The target was a DUF1934 domain-containing protein, possibly a single domain of it.

Target sequence: MKIRMRNTIQFDEQLEVIDQLYDVEVHEKGDYSYLLFYNEEKEKVVIKFHGQELVMSRFSNPKTIMRFLKDSDSLAYIPTPMGMQEFIIQTNRYQVDGQKIELDYQLQNQEGHPFASYQLEITWG

Starting nanobody binder, numbered sequentially along the chain: QVQLQESGGGLVQAGGSLRLSCAASGTIRNAFFIGWYRQAPGKERELVASIFGGDIIDYADSVKGRFTISRDNAKNTVYLQMNSLKPEDTAVYYCAVSFHGDILSYLKNLYWGQGTQVTVSS

Co-folded model of the target and the binder:
Amino acid sequence: MKIRMRNTIQFDEQLEVIDQLYDVEVHEKGDYSYLLFYNEEKEKVVIKFHGQELVMSRFSNPKTIMRFLKDSDSLAYIPTPMGMQEFIIQTNRYQVDGQKIELDYQLQNQEGHPFASYQLEITWG
Amino acid sequence: QVQLQESGGGLVQAGGSLRLSCAASGTIRNAFFIGWYRQAPGKERELVASIFGGDIIDYADSVKGRFTISRDNAKNTVYLQMNSLKPEDTAVYYCAVSFHGDILSYLKNLYWGQGTQVTVSS
Repeated sequence: MKIRMRNTIQFDEQLEVIDQLYDVEVHEKGDYSYLLFYNEEKEKVVIKFHGQELVMSRFSNPKTIMRFLKDSDSLAYIPTPMGMQEFIIQTNRYQVDGQKIELDYQLQNQEGHPFASYQLEITWG
Repeated sequence: QVQLQESGGGLVQAGGSLRLSCAASGTIRNAFFIGWYRQAPGKERELVASIFGGDIIDYADSVKGRFTISRDNAKNTVYLQMNSLKPEDTAVYYCAVSFHGDILSYLKNLYWGQGTQVTVSS
């Protein structure tokens, strides 16, 4: 079973498309769905979601957690060699339809200055 | 695809200043991450200054107030102004850039320069 992660990234006046394919395990527990895969660095990635919320966890050292809420702002913690950087996530679109997730969001600094926009499409099967 | 070349290193007395340059073979306007790293003999490479997301600047505590990162997009060049240099700043200095804005993996695809030696004598 495969997961495809297609991310259209807008930074400044440029667009970049990153299209990645991984082997995935799919699990259901309670009201949540789980997508489990390993990235190119062989780190475990867990996407836990339902119709209103998605949490992406990367088991790096330290662990990266990005939380997306359909109708609210949330936080991303991005590890750097200088320590954890904290950014605000503004989710502009969150749709779950069958085995497809569409997630449009912006990253902002703590002063609310947006610096990057993402259109992430996740499909599996 | 992008090539980076550092220059401006050399031998300098403690308390002195140097300005490093990193010339890119193509545009850096769309670089999501720009960093200056250094590596002293027998030590791990460490990030000392960065520009993240276009305009978010950060410094390692050991250089804060003494080093300034900047760039000139028209010249495709990144700079590191190093003031009040100490013998502890002796290292090979590397510039690095990423054009990948994937927040989970942006550091994995760094383009690296070849490095320039900075030696600070007491």

All structures and effects on binding described here were computed predictions, and none was measured.

## Candidate 1: Asp58 to Leu

There was reason to expect that editing Asp58 to Leu, in the binder's CDR2, made binding stronger. The aspartate had rested against the target's Met82 and formed a hydrogen bond with its Gln85. Leucine gave up that bond and lay against both residues. Methionine offers a largely nonpolar surface, and a charged group is costly to draw out of water, so removing the charge may have been worth more than the hydrogen bond. This candidate became the running best.

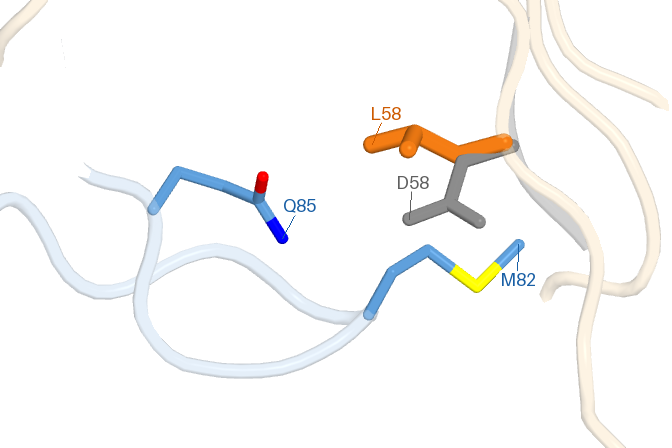
Binder Asp58 to Leu beside the target's Met82 and Gln85, with the old side chain in gray, the new one in orange and target residues in blue. These views use one predicted model apiece and draw its polar contacts as dashes; the description keeps to bonds found in a majority of the models.

## Candidate 2: Tyr59 to His

With Tyr59 edited to His in CDR2, the binder's computed affinity declined relative to the running best. Both side chains only grazed the target's Met82, so the contacts did not explain the loss. The tyrosine may have mattered to the nanobody's own structure, and it was retained.

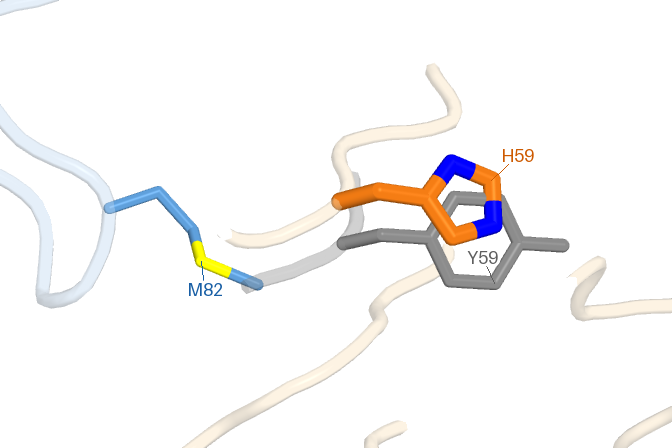
Binder Tyr59 to His, shown with the target's Met82.

## Candidate 3: Arg29 to Asp

Once Arg29 in CDR1 was changed to Asp, the binder was predicted to hold the target more loosely. The arginine had brushed the target's Asp12, whereas the aspartate made no lasting contact. The target's Asp12 and Glu13 make this loop acidic, and since charges act at a distance, the reversal plausibly turned a mild attraction into repulsion. Arg29 stayed.

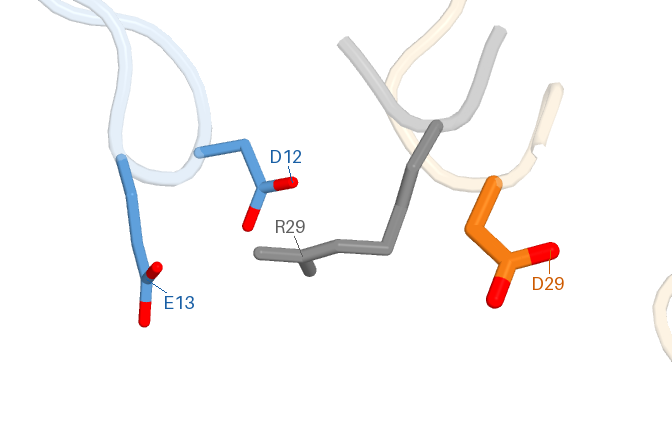
Binder Arg29 to Asp, shown with the target's Asp12 and Glu13.

## Candidate 4: Leu104 to Ala

Editing Leu104 to Ala, in the binder's CDR3, was expected to make binding neither stronger nor weaker. The leucine had leaned on the target's Arg58 and hydrogen-bonded to it through the backbone. Alanine lost the bond but still lay against the arginine. Neither that bond nor the longer side chain seemed to contribute much on balance. The running best was unchanged.

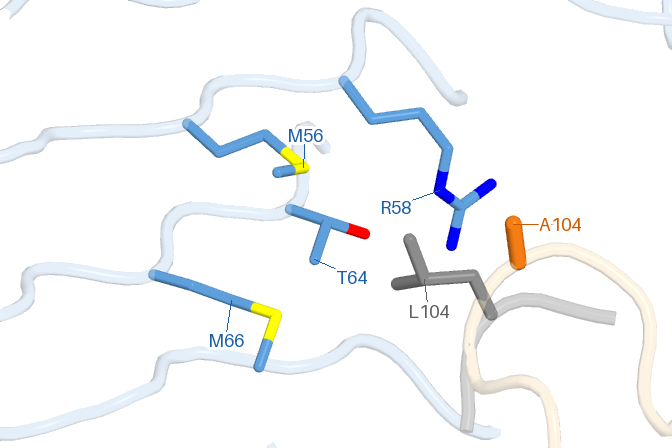
Binder Leu104 to Ala among the target's Met56, Arg58, Thr64 and Met66.

## Candidate 5: Ser50 to Tyr

In silico, the variant with Ser50 edited to Tyr in CDR2 fell below the running best in affinity. The serine had hardly reached the target's Met82. Tyrosine settled against that methionine and formed a hydrogen bond with the target's Thr80, in the same loop. These added contacts did not account for the decline, though fitting a large ring into the place of a serine may have carried a cost of its own. The edit was not kept.

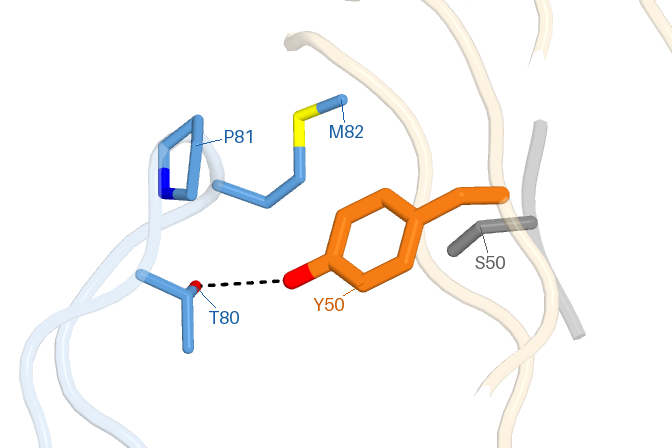
Binder Ser50 to Tyr beside the target's Thr80, Pro81 and Met82.

## Candidate 6: Ile103 to Tyr

With Tyr in place of Ile103 in CDR3, the modelled binder bound less tightly. The isoleucine had nestled against a hydrophobic cluster formed by the target's Met66, Ile78 and Leu107. Tyrosine kept these partners, reached the target's Tyr118 and hydrogen-bonded to its Tyr105. Touching more of the target was evidently not enough, and a long, flat ring with a polar tip probably suited the site less well than a compact aliphatic group. The running best kept its isoleucine.

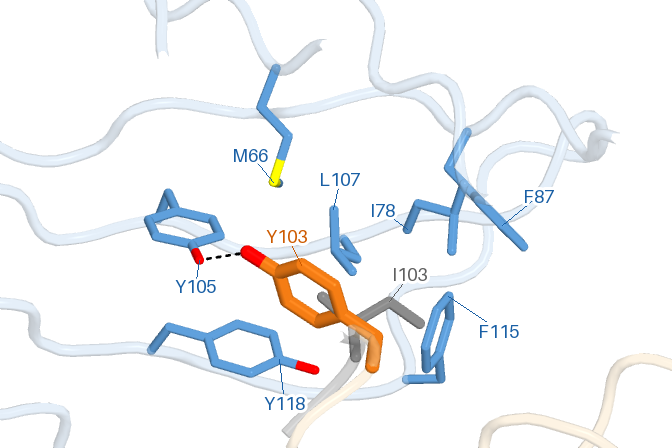
Binder Ile103 to Tyr among the target's Met66, Ile78, Phe87, Tyr105, Leu107, Phe115 and Tyr118.

## Candidate 7: Asn30 to Ser, Gly53 to Phe and Gly54 to Arg

Editing Asn30 to Ser in CDR1, together with Gly53 to Phe and Gly54 to Arg in CDR2, was expected to make binding much weaker. Ser30 stayed against the target's Gln14 but lacked the asparagine's hydrogen bond to it. Gly53 had only skimmed the target's Phe11 and Phe115, while Phe53 pressed against its Phe87 and Phe115. Gly54 had also skimmed Phe11, and Arg54 lay against that ring and formed a salt bridge with the target's Asp12.

Established contacts suffered, however. The binder's Phe32 lost the target's Phe115, and its Ile56 lost the target's Asn109. The binder's Phe52 left the target's Phe87 and met its Thr80 instead. Glycines allow tight turns and close approach, so bulky replacements may have displaced their neighbours from this aromatic surface. The loss could not be assigned to any single edit, and none was carried forward.

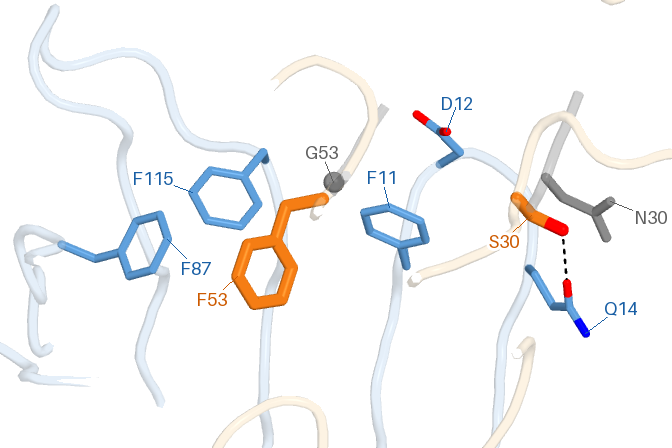
Binder Asn30 to Ser and Gly53 to Phe, shown with the target's Phe11, Asp12, Gln14, Phe87 and Phe115.

## Candidate 8: Ile103 to Leu

The Ile103 to Leu variant's calculated affinity dropped relative to the running best. Leucine retained the target's Ile78 and Leu107 but no longer reached its Met66, while the binder's neighbouring Leu104 gained contact with the target's Thr64. Leucine and isoleucine are equally large and similarly hydrophobic, but they branch at different carbons. As with tyrosine, the result suggested that the site was sensitive to shape. Ile103 remained.

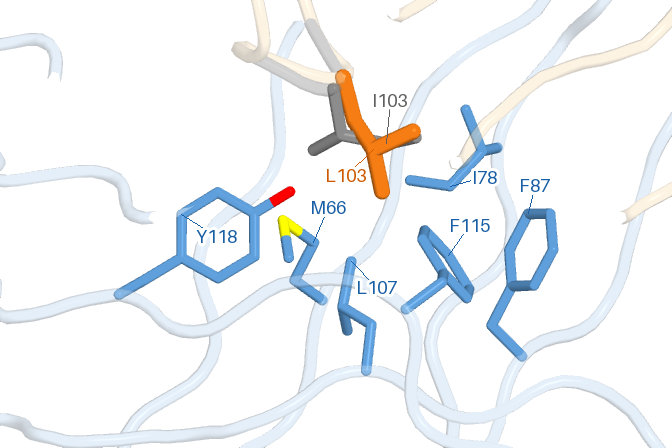
Binder Ile103 to Leu among the target's Met66, Ile78, Phe87, Leu107, Phe115 and Tyr118.

## Candidate 9: Leu58 to Phe

Once the binder's Leu58 was replaced by Phe, its predicted hold on the target loosened. The ring lay against the target's Met82 and Gln85 just as leucine had, and the binder's Leu104 again picked up the target's Thr64. Nothing in these contacts explained the decline. The rigid ring may have been too bulky, and greater hydrophobic area alone did not appear to help. Leu58 was retained.

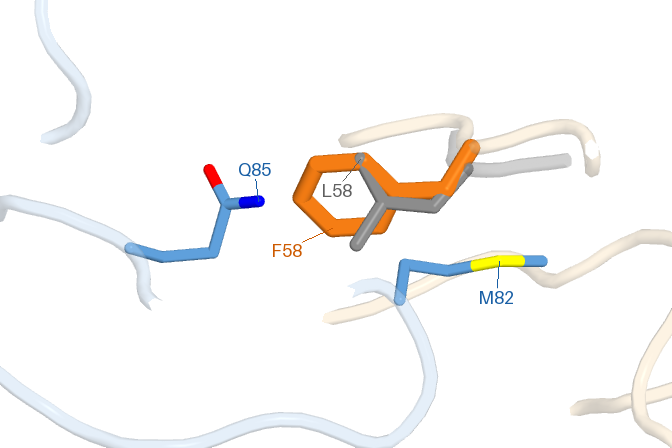
Binder Leu58 to Phe beside the target's Met82 and Gln85.

## Candidate 10: Ile103 to Glu

There was reason to expect that editing Ile103 to Glu made binding far weaker. The isoleucine had fitted against the target's Met66, Ile78 and Leu107, but the glutamate variant could not be placed reliably, so its contacts were unknown. A carboxylate among these nonpolar side chains would give up water with little in return, which was the likely difficulty. The edit was discarded.

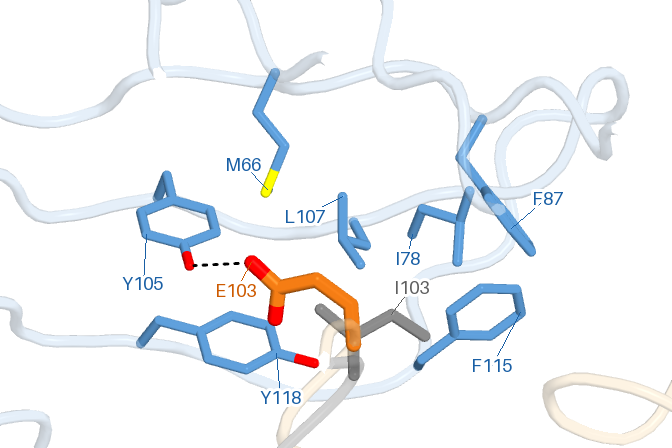
Binder Ile103 to Glu, shown with the target's Met66, Ile78, Phe87, Tyr105, Leu107, Phe115 and Tyr118.

## Candidate 11: Ile103 to Lys

In silico, the Ile103 to Lys variant's affinity fell far below that of the running best. Again, no trustworthy bound arrangement emerged to replace the isoleucine's hydrophobic contacts. Taken with the glutamate result, this suggested that the site tolerated neither sign of charge, even at the end of lysine's long hydrocarbon stem. The running best stood.

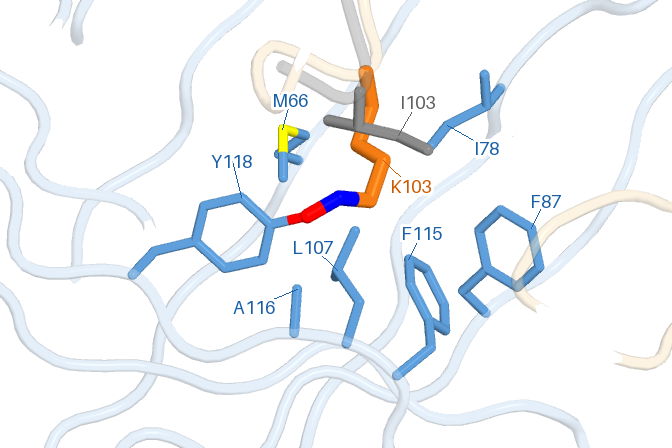
Binder Ile103 to Lys, shown with the target's Met66, Ile78, Phe87, Leu107, Phe115, Ala116 and Tyr118.

## Candidate 12: Asp55 to Ser, Gly101 to Ala and Leu104 to Ala

With Asp55 edited to Ser in CDR2, and both Gly101 and Leu104 edited to Ala in CDR3, the binder was predicted to bind more tightly. Asp55 had made no consistent contact, and Ser55 only brushed the target's Asn109. The backbone of Gly101 had hydrogen-bonded to the target's Glu16 and Tyr118. Ala101 kept the Tyr118 bond, lacked the Glu16 bond in this model and gained contact with the target's Phe11. Ala104 again rested on the target's Arg58 without the leucine's backbone bond.

Leu104 to Ala had been neutral alone, which pointed toward the other edits or the combination. The new methyl group at 101 may have filled a small gap while stiffening the loop, and losing the charge at 55 may also have helped, but these effects were not separated. All three edits entered the running best.

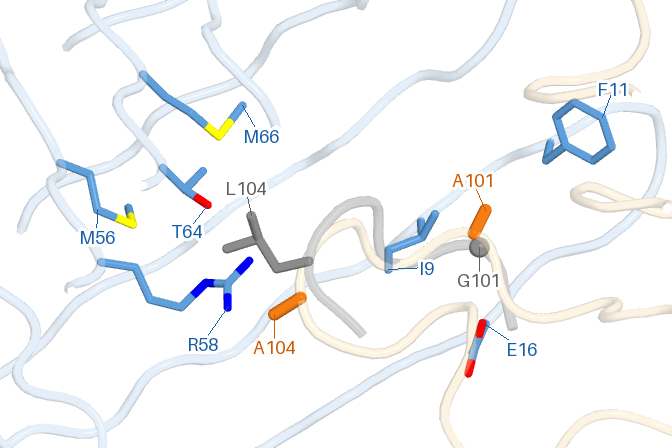
Binder Gly101 to Ala and Leu104 to Ala, shown with the target's Ile9, Phe11, Glu16, Met56, Arg58, Thr64 and Met66.

## Candidate 13: His100 to Thr

Editing His100 to Thr, in CDR3, was expected to strengthen binding. The histidine had both leaned on and hydrogen-bonded to the target's Glu16, a strand residue. Threonine kept only the hydrogen bond, and elsewhere the binder's Lys108 lost its salt bridge with the target's Glu41. The contacts therefore did not explain the gain. A small side chain branched near the backbone may have supplied the same bond with less crowding or a steadier loop. This candidate became the running best.

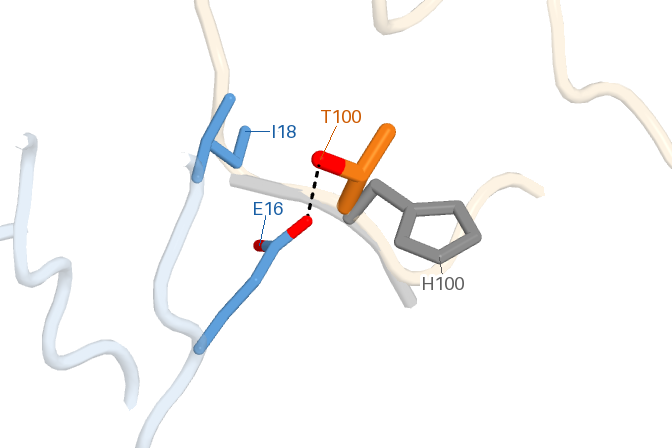
Binder His100 to Thr beside the target's Glu16 and Ile18.

## Candidate 14: Ser50 to Tyr

When Ser50 to Tyr was tried on the updated binder, its computed affinity was on par with the running best. Where serine had just grazed the target's Met82, tyrosine hydrogen-bonded to Thr80 and lay along Thr80, Pro81 and Met82. The binder's Phe33 gained the target's Pro81, its Leu107 gained the target's Thr80, and its Tyr106 bonded to the backbone of the target's Pro79. Meanwhile, the binder's Leu58 lost the target's Gln85.

The edit's earlier penalty had gone, suggesting that its effect depended on the rest of the binder. In neither setting did the extra contacts bring a predicted gain, and Ser50 stayed.

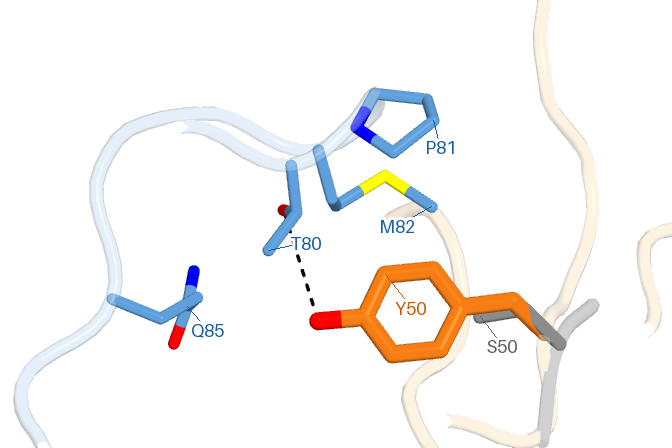
Binder Ser50 to Tyr beside the target's Thr80, Pro81, Met82 and Gln85.

## Candidate 15: Leu58 to Asn

With Asn in place of Leu58, the binder was modelled to bind about as before. The leucine had by then rested only against the target's Gln85, and asparagine made just glancing contact with that residue and Met82. Asparagine resembles the original aspartate but is uncharged. Its parity with leucine suggested that the earlier gain owed more to removing the charge than to nonpolar contact, although the binder had changed in between. Leu58 was kept.

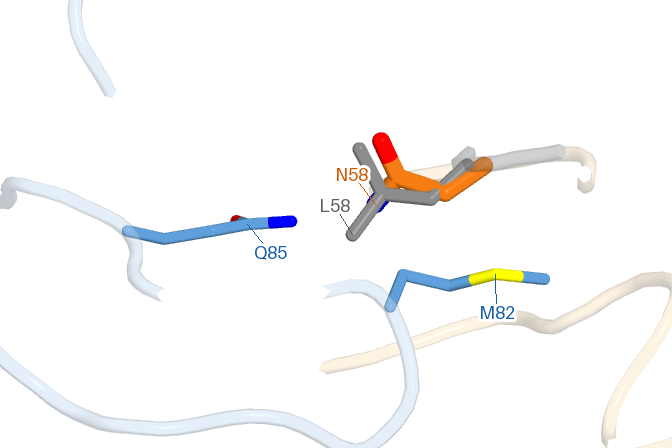
Binder Leu58 to Asn beside the target's Met82 and Gln85.

## The final design and the target's preferences

The best design overall was candidate 13, which carried Asp55 to Ser, Asp58 to Leu, His100 to Thr, Gly101 to Ala and Leu104 to Ala. Its predicted binding was far better than that of the starting nanobody, and its interface was modelled with confidence.

Final sequence: QVQLQESGGGLVQAGGSLRLSCAASGTIRNAFFIGWYRQAPGKERELVASIFGGSIILYADSVKGRFTISRDNAKNTVYLQMNSLKPEDTAVYYCAVSFTADIASYLKNLYWGQGTQVTVSS

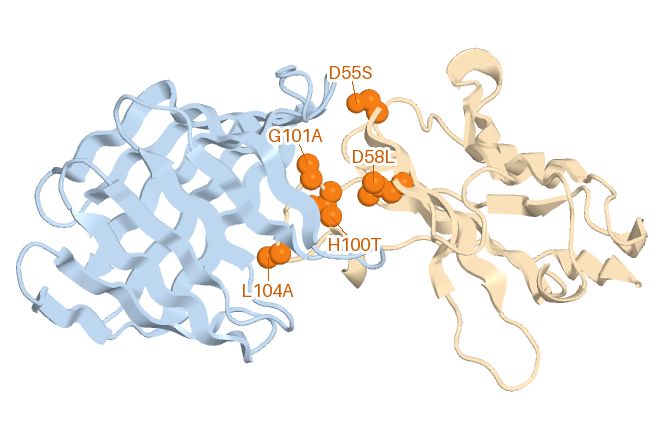
The whole final complex, with the target in pale blue, the binder in pale orange and the side chains that differ from the start as orange spheres.

The predictions favored a binder that covered the target's hydrophobic strand residues with closely fitting side chains. In CDR3, they favored isoleucine at 103, against the target's Ile78 and Leu107, over every replacement tried. Small residues suited its neighbours. Thr100 bonded to the target's Glu16, Ala101 met its Phe11 and made backbone bonds to Glu16 and Tyr118, and alanine sufficed at 104.

The binder's Phe32, Phe52 and Ile56 together covered the target's Phe11, Phe87 and Phe115, and its Leu47 and Leu107 met the target's Pro81, although none of these was edited. At binder position 58, the predictions favored an uncharged side chain of moderate size, and they supported keeping Arg29, Ser50 and Tyr59.

They weighed most heavily against charge at 103, and against the combined edit that replaced Asn30 and put bulky residues at Gly53 and Gly54. They also disfavored aspartate at 29 and aromatic rings at 58 and 103, where fit appeared to matter more than added bulk.